Student: The target is a YitH acetyltransferase (GNAT) domain-containing protein from Nitrobacteraceae, possibly just one domain.

Its sequence: MTSLARPTSSDLAIETMIGLARLATSHPIIVAGADSLLLHRDLHRRGYLRCATASGLYVRRGQYCAALIAGDRTLQAIEASIVSASRFLGATATIVVAIQSDEKGIGHKVRSRLEQLGFRIEAGVRCPSAFLLSAYRCNFASVGKAA

The starting nanobody, numbered sequentially: QVQLVESGGGLVQAGDSLRLSCAASGRSINRFLMAWFRQAPGKEREFVAAIWARDGITYYADSVRGRFTISKDNAKNTVNLRMNSLKSEDTAIYYCAAFEVILGGGGSLGEGNDYWGQGTQVTVSS

Backbone model:
Amino acid sequence: MTSLARPTSSDLAIETMIGLARLATSHPIIVAGADSLLLHRDLHRRGYLRCATASGLYVRRGQYCAALIAGDRTLQAIEASIVSASRFLGATATIVVAIQSDEKGIGHKVRSRLEQLGFRIEAGVRCPSAFLLSAYRCNFASVGKAA
Amino acid sequence: QVQLVESGGGLVQAGDSLRLSCAASGRSINRFLMAWFRQAPGKEREFVAAIWARDGITYYADSVRGRFTISKDNAKNTVNLRMNSLKSEDTAIYYCAAFEVILGGGGSLGEGNDYWGQGTQVTVSS
């Protein structure tokens, strides 16, 4: 079975991340990972103008409703990007992580890190260059439990 | 596993329309991000269009936006690509693809499969 050695589907990957996070152009988005500058550029070209990198000096905590993370090739780098971006997400937020590593079991380890930060996995999609994993966090979910 | 079989390719004139069909068997298309890719001789395989079969949300490459329409038929478990206003640069082998969608965090995280059809040739003569 021939696997695609060089998919040219960067449009598919970013469109899928947008769809997984259900982004509107009005949404404030944080980007992180080794491809954060490319993500920022591509989001701006699509009209997502409220986009910032997690390393920016003027990025305020809790102001963002979604994070997109791509480009990291090791678990350690992916986890660092998740932790860095999560500081800027509000109580209700979605995070989408592009997992671009062959490391065995890496998806479950990324899930564990997201769950430690209060996220629940929503969906995963295998695209030609990455497994895209989305998760959401909603502190308002605890209100229903108080009953 | 899902098996994908494309049909509907052929030789057409520039400006013509053509409809490609991708029949899926084994599993419901609603479990996948369904897509069309194409590859011209000597070029890299490139994205054409995709549909989230569960939600019906569609995506298009800029080169085909406004000319091509991706759609699904759940009863036949098929995905279709209607190609209008064809140009010579649309000449390629068109592949149907299915990318597994895993909901709720179950299943094989990071180990999902992609499935590909054998391709169907579209040739647009000027």
């Amino acid at each position: 079975m021939t696997s695609l050695a060089r998919p040219t589907s960067s449009d598919l990957a970013i469109e899928t991340m947008i769809g997984l996070a259900r982004l509107a152009t009005s949404h404030p988005i944080i980007v992180a990972g080794a491809d954060s500058l490319l993500l920022h550029r591509d989001l701006h070209r699509r009209g997502y103008l409220r986009c910032a990198t997690a390393s920016g000096l003027y990025v305020r905590r809790g102001q963002y409703c979604a994070a997109l993370i791509a480009g990291d090739r090791t678990l350690q780098a992916i986890e660092a990007s998740i932790v860095s971006a999560s500081r800027f997400l509000g109580a209700t937020a979605t995070i989408v992580v592009a997992i671009q590593s062959d490391e065995k079991g890496i998806g479950h380890k990324v899930r564990s890190r997201l769950e430690q930060l209060g996220f629940r996995i929503e969906a995963g999609v295998r695209c030609p260059s990455a497994f895209l994993l989305s998760a959401y966090r909603c502190n308002f979910a605890s209100v229903g439990k108080a009953a | 596993q899902v098996q994908l079989v494309e049909s509907g390719g052929g030789l057409v004139q520039a400006g013509d329309s053509l409809r490609l069909s991708c029949a899926a068997s084994g599993r419901s298309i609603n479990r996948f991000l369904m897509a069309w890719f194409r590859q011209a001789p000597g070029k890299e395989r490139e994205f054409v269009a995709a549909i989230w079969a569960r939600d019906g949300i569609t995506y298009y490459a800029d080169s085909v936006r406004g000319r091509f329409t991706i759609s699904k038929d759940n009863a036949k478990n098929t995905v279709n690509l209607r190609m209008n206003s064809l140009k010579s640069e649309d000449t390629a082998i068109y592949y149907c693809a299915a990318f597994e969608v895993i909901l709720g965090g179950g299943g094989s995280l990071g180990e999902g499969n992609d499935y590909w059809g054998q391709g169907t040739q579209v040739t647009v003569s000027s």

Where is the site?

Tutor: It spans the target's E122–C127 strand and helices bearing L12, T16 and R111. All structures and binding effects here are model predictions, not experimental findings. Replaced residues are the binder's, and their contact partners are the target's. Each round modifies the template, the best design so far.

Student: L33 in CDR1 rests against T16 and V125, while the CDR3 backbone at G104 and G110 hydrogen-bonds to E122 and R126. How would predicted binding shift with L33->G, G104->D and G110->F?

Tutor: It would probably weaken sharply, with no reliable pose predicted. Removing leucine's hydrophobic surface or crowding either glycine position could be responsible.

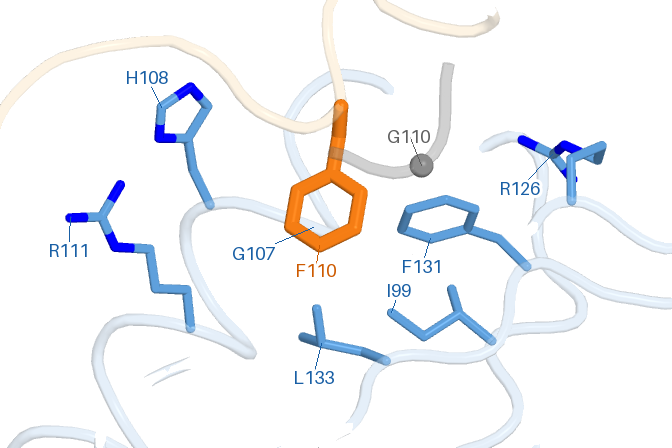
G110->F near target R111, R126 and F131, with old side chains gray, new ones orange and target residues blue. The close-ups each come from a single predicted structure, whose polar contacts are dashed; some don't hold up in repeat predictions, and the text doesn't count them.

Student: In CDR3, F99 contacts L12 and R126–P128, and G105's backbone bonds to R111. Good or bad for binding: F99->N with G105->D?

Tutor: Bad, by prediction, and the pose becomes uncertain. Lost aromatic packing or a less flexible loop might explain it.

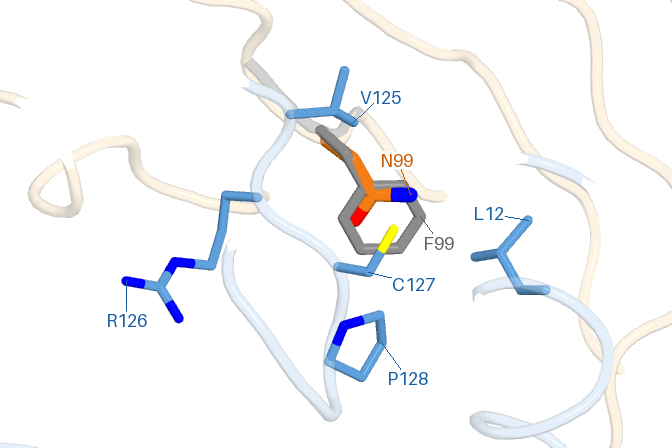
F99->N near target L12 and V125–P128.

Student: Y59 in CDR2 lies against E15, and N113 has no steady partner. How does the variant with Y59->N, F99->M and N113->Y compare with the template?

Tutor: Its predicted affinity falls far short. No dependable pose emerges, though losing two interface rings may contribute.

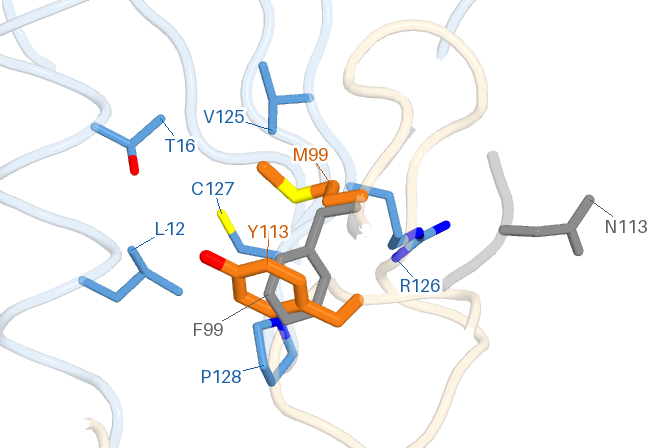
F99->M and N113->Y, overlaid on the template's pose, near target L12 and R126.

Student: G110 bonds to R126, which G112 only grazes. Would predicted binding be weaker or stronger with F99->N, G110->D and G112->A?

Tutor: Stronger, the prediction says, so this becomes the template. N99 only brushes its neighbors, A112 meets F131, and D110 hydrogen-bonds to the backbone of target G105 and G107. Aspartate plausibly caps the start of that helix, where backbone NH groups need partners, but no replacement earns sole credit. N99's earlier setback evidently depends on its companions.

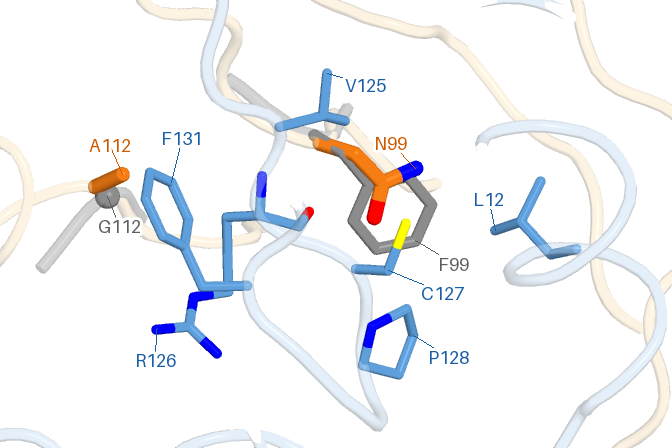
F99->N and G112->A near target L12, R126 and F131.

Student: With A112 against F131, N99 lightly engaged and binder G105 bonded to R111, what do N99->W, G105->E and A112->W do to computed affinity?

Tutor: They lower it greatly in the prediction, leaving no trustworthy pose. Two tryptophans may overfill the space beside the target's strand.

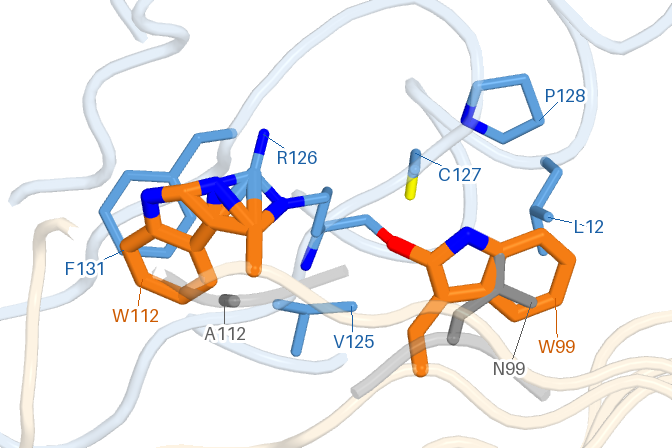
N99->W and A112->W near target L12, R126 and F131.

Student: S108 skims H108, and E111 has no lasting contact. Is the variant with S108->G and E111->D predicted to bind more strongly?

Tutor: Yes, it appears to, and it becomes the template. Neither new residue holds the target steadily. However, binder D110 gains bonds to H108 and the I106 backbone while losing its bond to target G105, and binder L109 leaves L133. The loop may settle better against the helix.

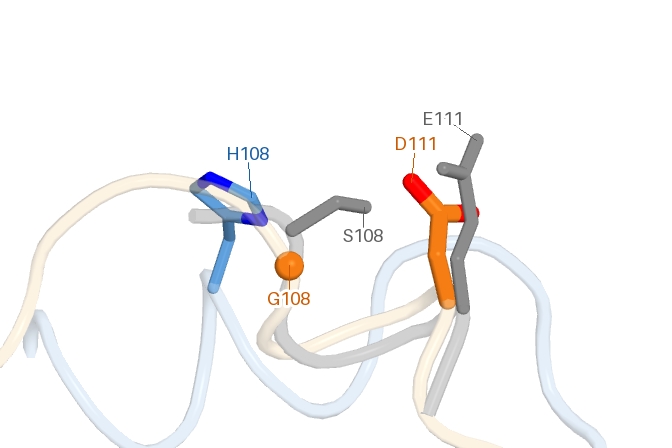
S108->G and E111->D near target H108.

Student: A112 now bonds to R126 through its backbone and touches F131, while N99's contacts stay light. How would modelled binding shift with N99->Q and A112->Q?

Tutor: It would likely weaken greatly, with no convincing pose. As with tryptophan, these longer side chains may lack room.

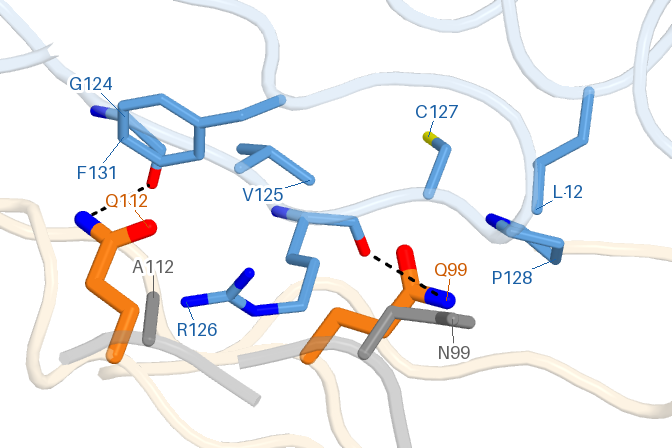
N99->Q and A112->Q near target L12, R126 and F131.

Student: L109 nestles against target G107, R111 and F131, and D110 bonds to I106–H108. Good or bad: L109->I with D110->R?

Tutor: Very bad, the prediction says, and the pose is unresolved. Positive arginine should suit a helix start poorly, and isoleucine's branching may also interfere.

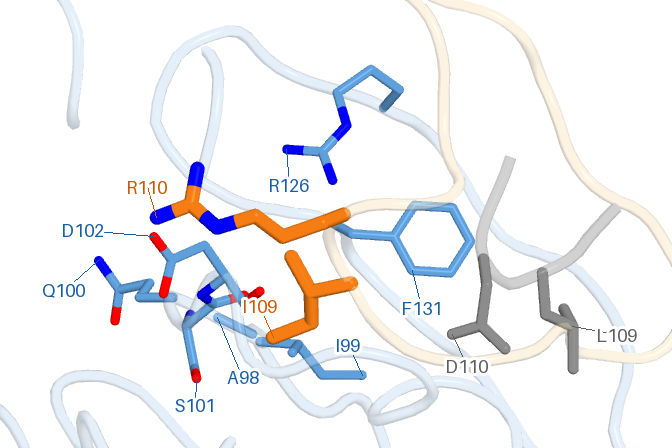
L109->I and D110->R, overlaid on the template's pose, near target D102, R126 and F131.

Student: I102 pairs backbones with G124, and L103 grazes E122 and A123. How does I102->F with L103->P compare?

Tutor: It is predicted to fall far below the template, without a reliable pose. Proline lacks a backbone NH and could disrupt the strand pairing, though phenylalanine's bulk may matter too.

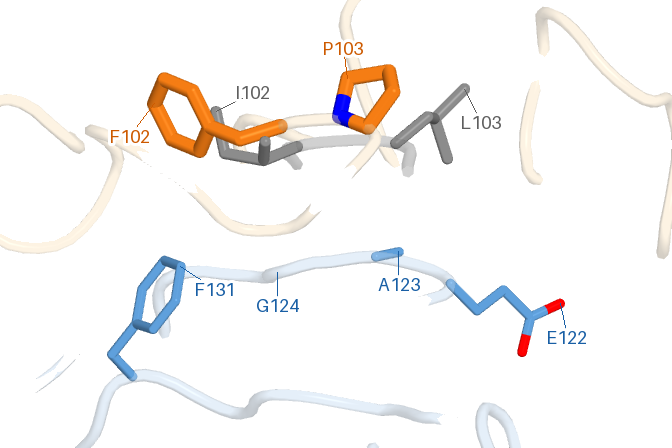
I102->F and L103->P near target E122–G124.

Student: V101 sits against V125, next to I102's bond with G124. Is predicted binding weaker or stronger with V101->Y and I102->R?

Tutor: Much weaker, most likely, with no settled pose. Valine and isoleucine favor extended strands, so exchanging both may loosen the pairing.

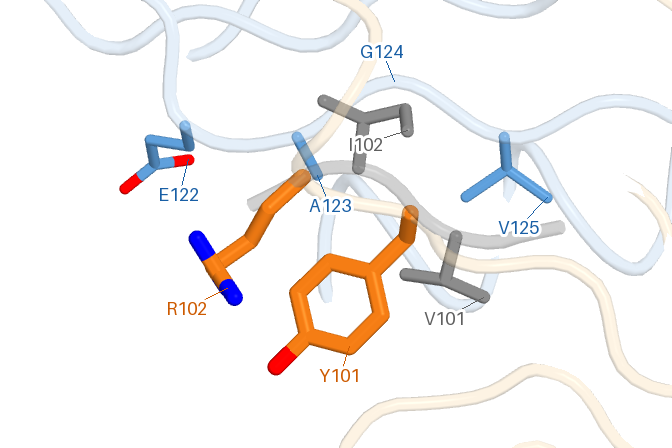
V101->Y and I102->R near target E122–V125.

Student: Binder Y59, I102 and G105 contact E15, G124 and R111, respectively. What do Y59->V, I102->T and G105->L do to computed affinity?

Tutor: Predicted affinity drops steeply, and the pose is uncertain. Every variant replacing binder G105 so far loses ground, hinting that the loop needs glycine there, though none changes it alone.

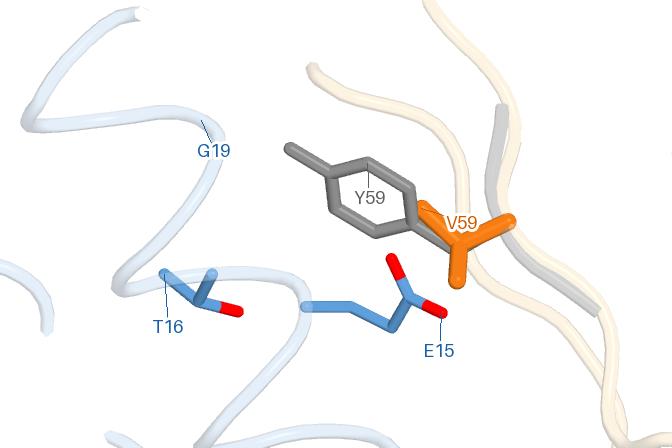
Y59->V, overlaid on the template's pose, near target E15, T16 and G19.

Student: Y59 touches E15, G104 pairs with E122, and D110 holds the helix start. Are Y59->F, G104->R and D110->S predicted to strengthen binding?

Tutor: No, modelled binding appears far weaker, with no credible pose. Serine can cap helices but lacks aspartate's charge, which is one possible cause among the three changes.

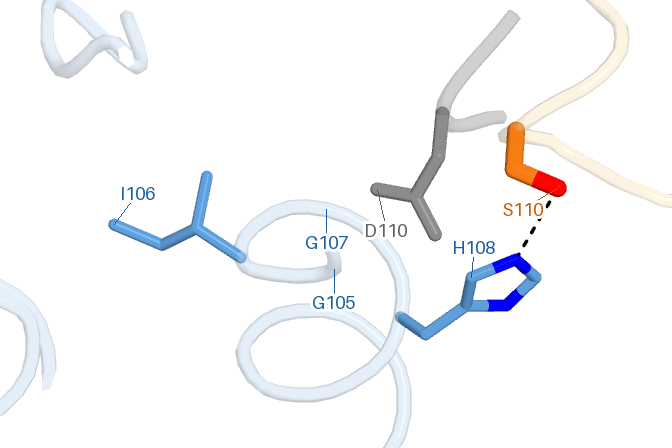
D110->S near target G105–H108.

Student: V101 meets V125, while L103 and N113 merely brush the target's strand. How would predicted binding shift with V101->L, L103->W and N113->S?

Tutor: It would probably weaken a lot. No firm pose shows why, though added bulk might disturb the strand pairing.

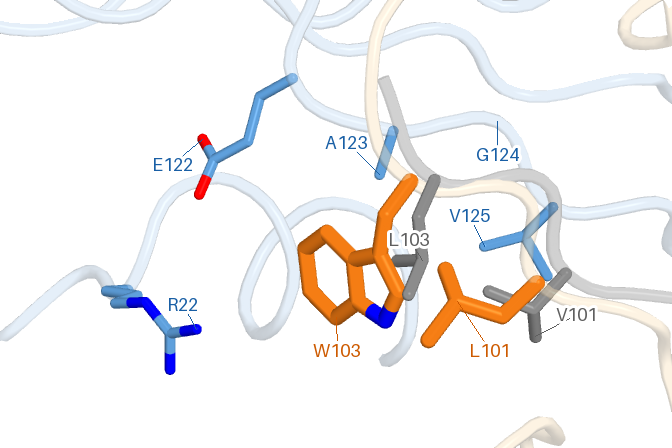
V101->L and L103->W near target R22 and E122–V125.

Student: N99->F and D110->G restore two starting residues, replacing light contacts around L12 and the bonds to I106–H108. Good or bad?

Tutor: Very bad, as modelled, and no clear pose remains. Phenylalanine apparently cannot make up for the missing carboxylate.

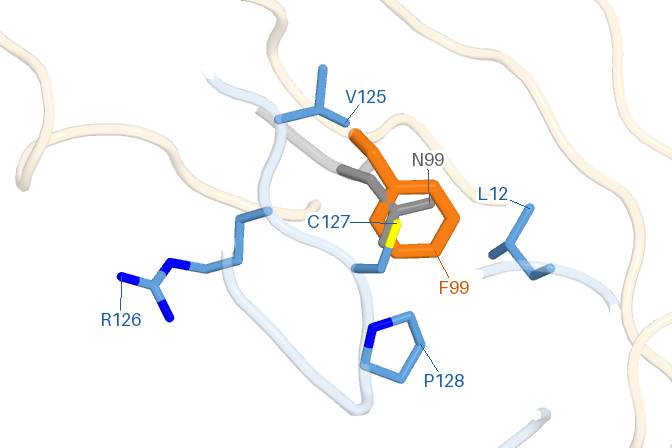
N99->F near target L12 and V125–P128.

Student: D114 leans on R126, and D110 bonds to the helix. How does D110->F with D114->G compare?

Tutor: It trails the template badly in predicted affinity, lacking a dependable pose. Phenylalanine cannot cap the helix, and removing two acids may hurt near this arginine-bearing surface.

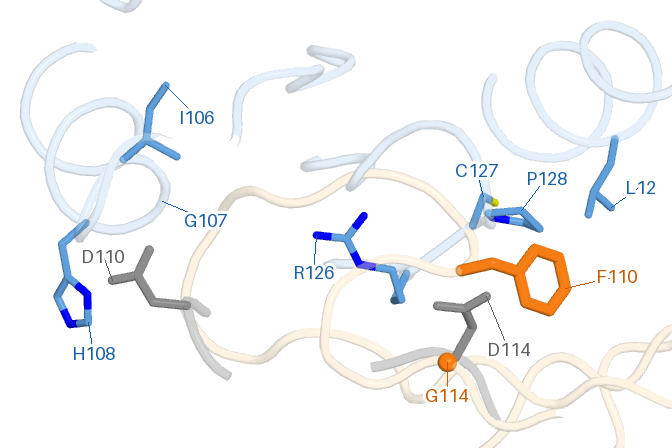
D110->F and D114->G, overlaid on the template's pose, near target H108 and R126.

Student: A50 in CDR2 grazes L12, E100 pairs backbones with R126, and N113 brushes that arginine. Is expected binding weaker or stronger with A50->W, E100->V and N113->W?

Tutor: Far weaker, most likely, with the pose in doubt. Lightly touching positions may still have no space for tryptophan.

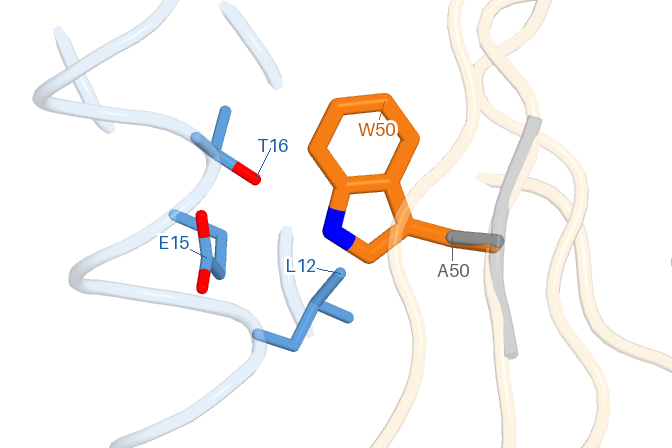
A50->W, overlaid on the template's pose, near target L12, E15 and T16.

Student: What does N99->F, at the light L12 contact, do to modelled affinity alongside D110->E, at the helix start?

Tutor: It lowers predicted affinity considerably. F99 contacts L12, C127 and P128, and E110 bonds to H108's backbone and R126, but the bonds to target I106 and G107 disappear. Binder L33 and W52 lose V125, and E100 loses its R126 pairing. Charge alone seems insufficient: glutamate may be too long, or F99 may displace the loop.

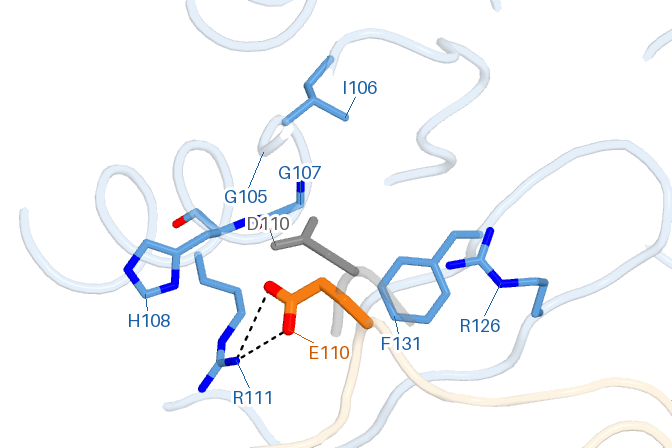
D110->E near target G105–H108 and R126.

Student: L103 skims E122 and A123, and G104 pairs with E122. Are L103->R and G104->I predicted to strengthen binding?

Tutor: No, it appears much weaker in the prediction. Both positions keep their contacts, while binder D110 trades its bond with H108's side chain for one with target G105's backbone. That small shift hardly explains so large a loss.

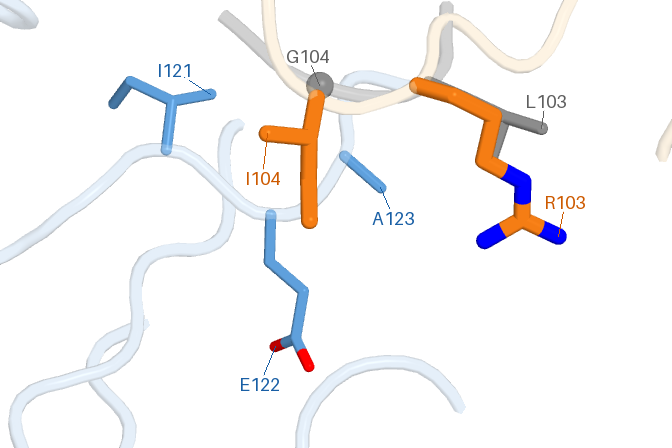
L103->R and G104->I near target I121–A123.

Student: Which design is best overall?

Tutor: The template carrying F99->N, S108->G, G110->D, E111->D and G112->A. It has a confidently modelled interface and is predicted to bind far better than the start.

Its sequence: QVQLVESGGGLVQAGDSLRLSCAASGRSINRFLMAWFRQAPGKEREFVAAIWARDGITYYADSVRGRFTISKDNAKNTVNLRMNSLKSEDTAIYYCAANEVILGGGGGLDDANDYWGQGTQVTVSS

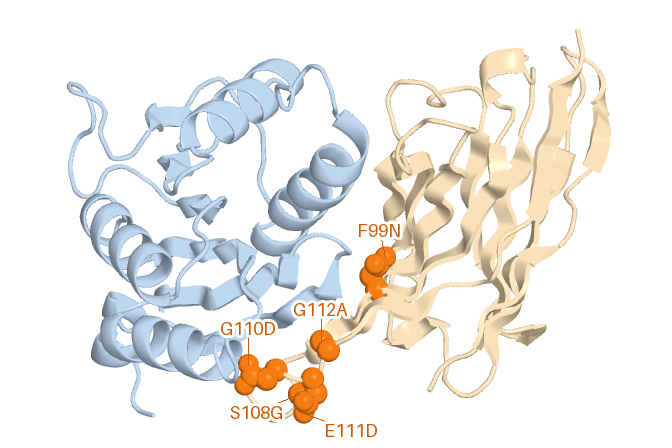
The final complex, with the target pale blue, the binder pale orange and side chains that differ from the start as orange spheres.

Student: What does this target want from a binder?

Tutor: The predictions favor a CDR3 whose backbone at E100, I102 and G104 pairs with target R126, G124 and E122. They favor a short acid, binder D110, at the target's I106–H108 helix start, with binder L109 and small A112 against target F131. Hydrophobic binder residues L33, F37, F47, W52 and V101 cover the target's L12, T16 and V125 patch, while binder Y59 meets E15 and binder D62 forms a salt bridge with R45.

They also favor keeping the binder's N99 and its glycines at 104, 105 and 108. They disfavor replacing D110, enlarging A112, or putting bulk or proline into the paired strand. Since every round combines replacements, each preference for a single position remains an inference.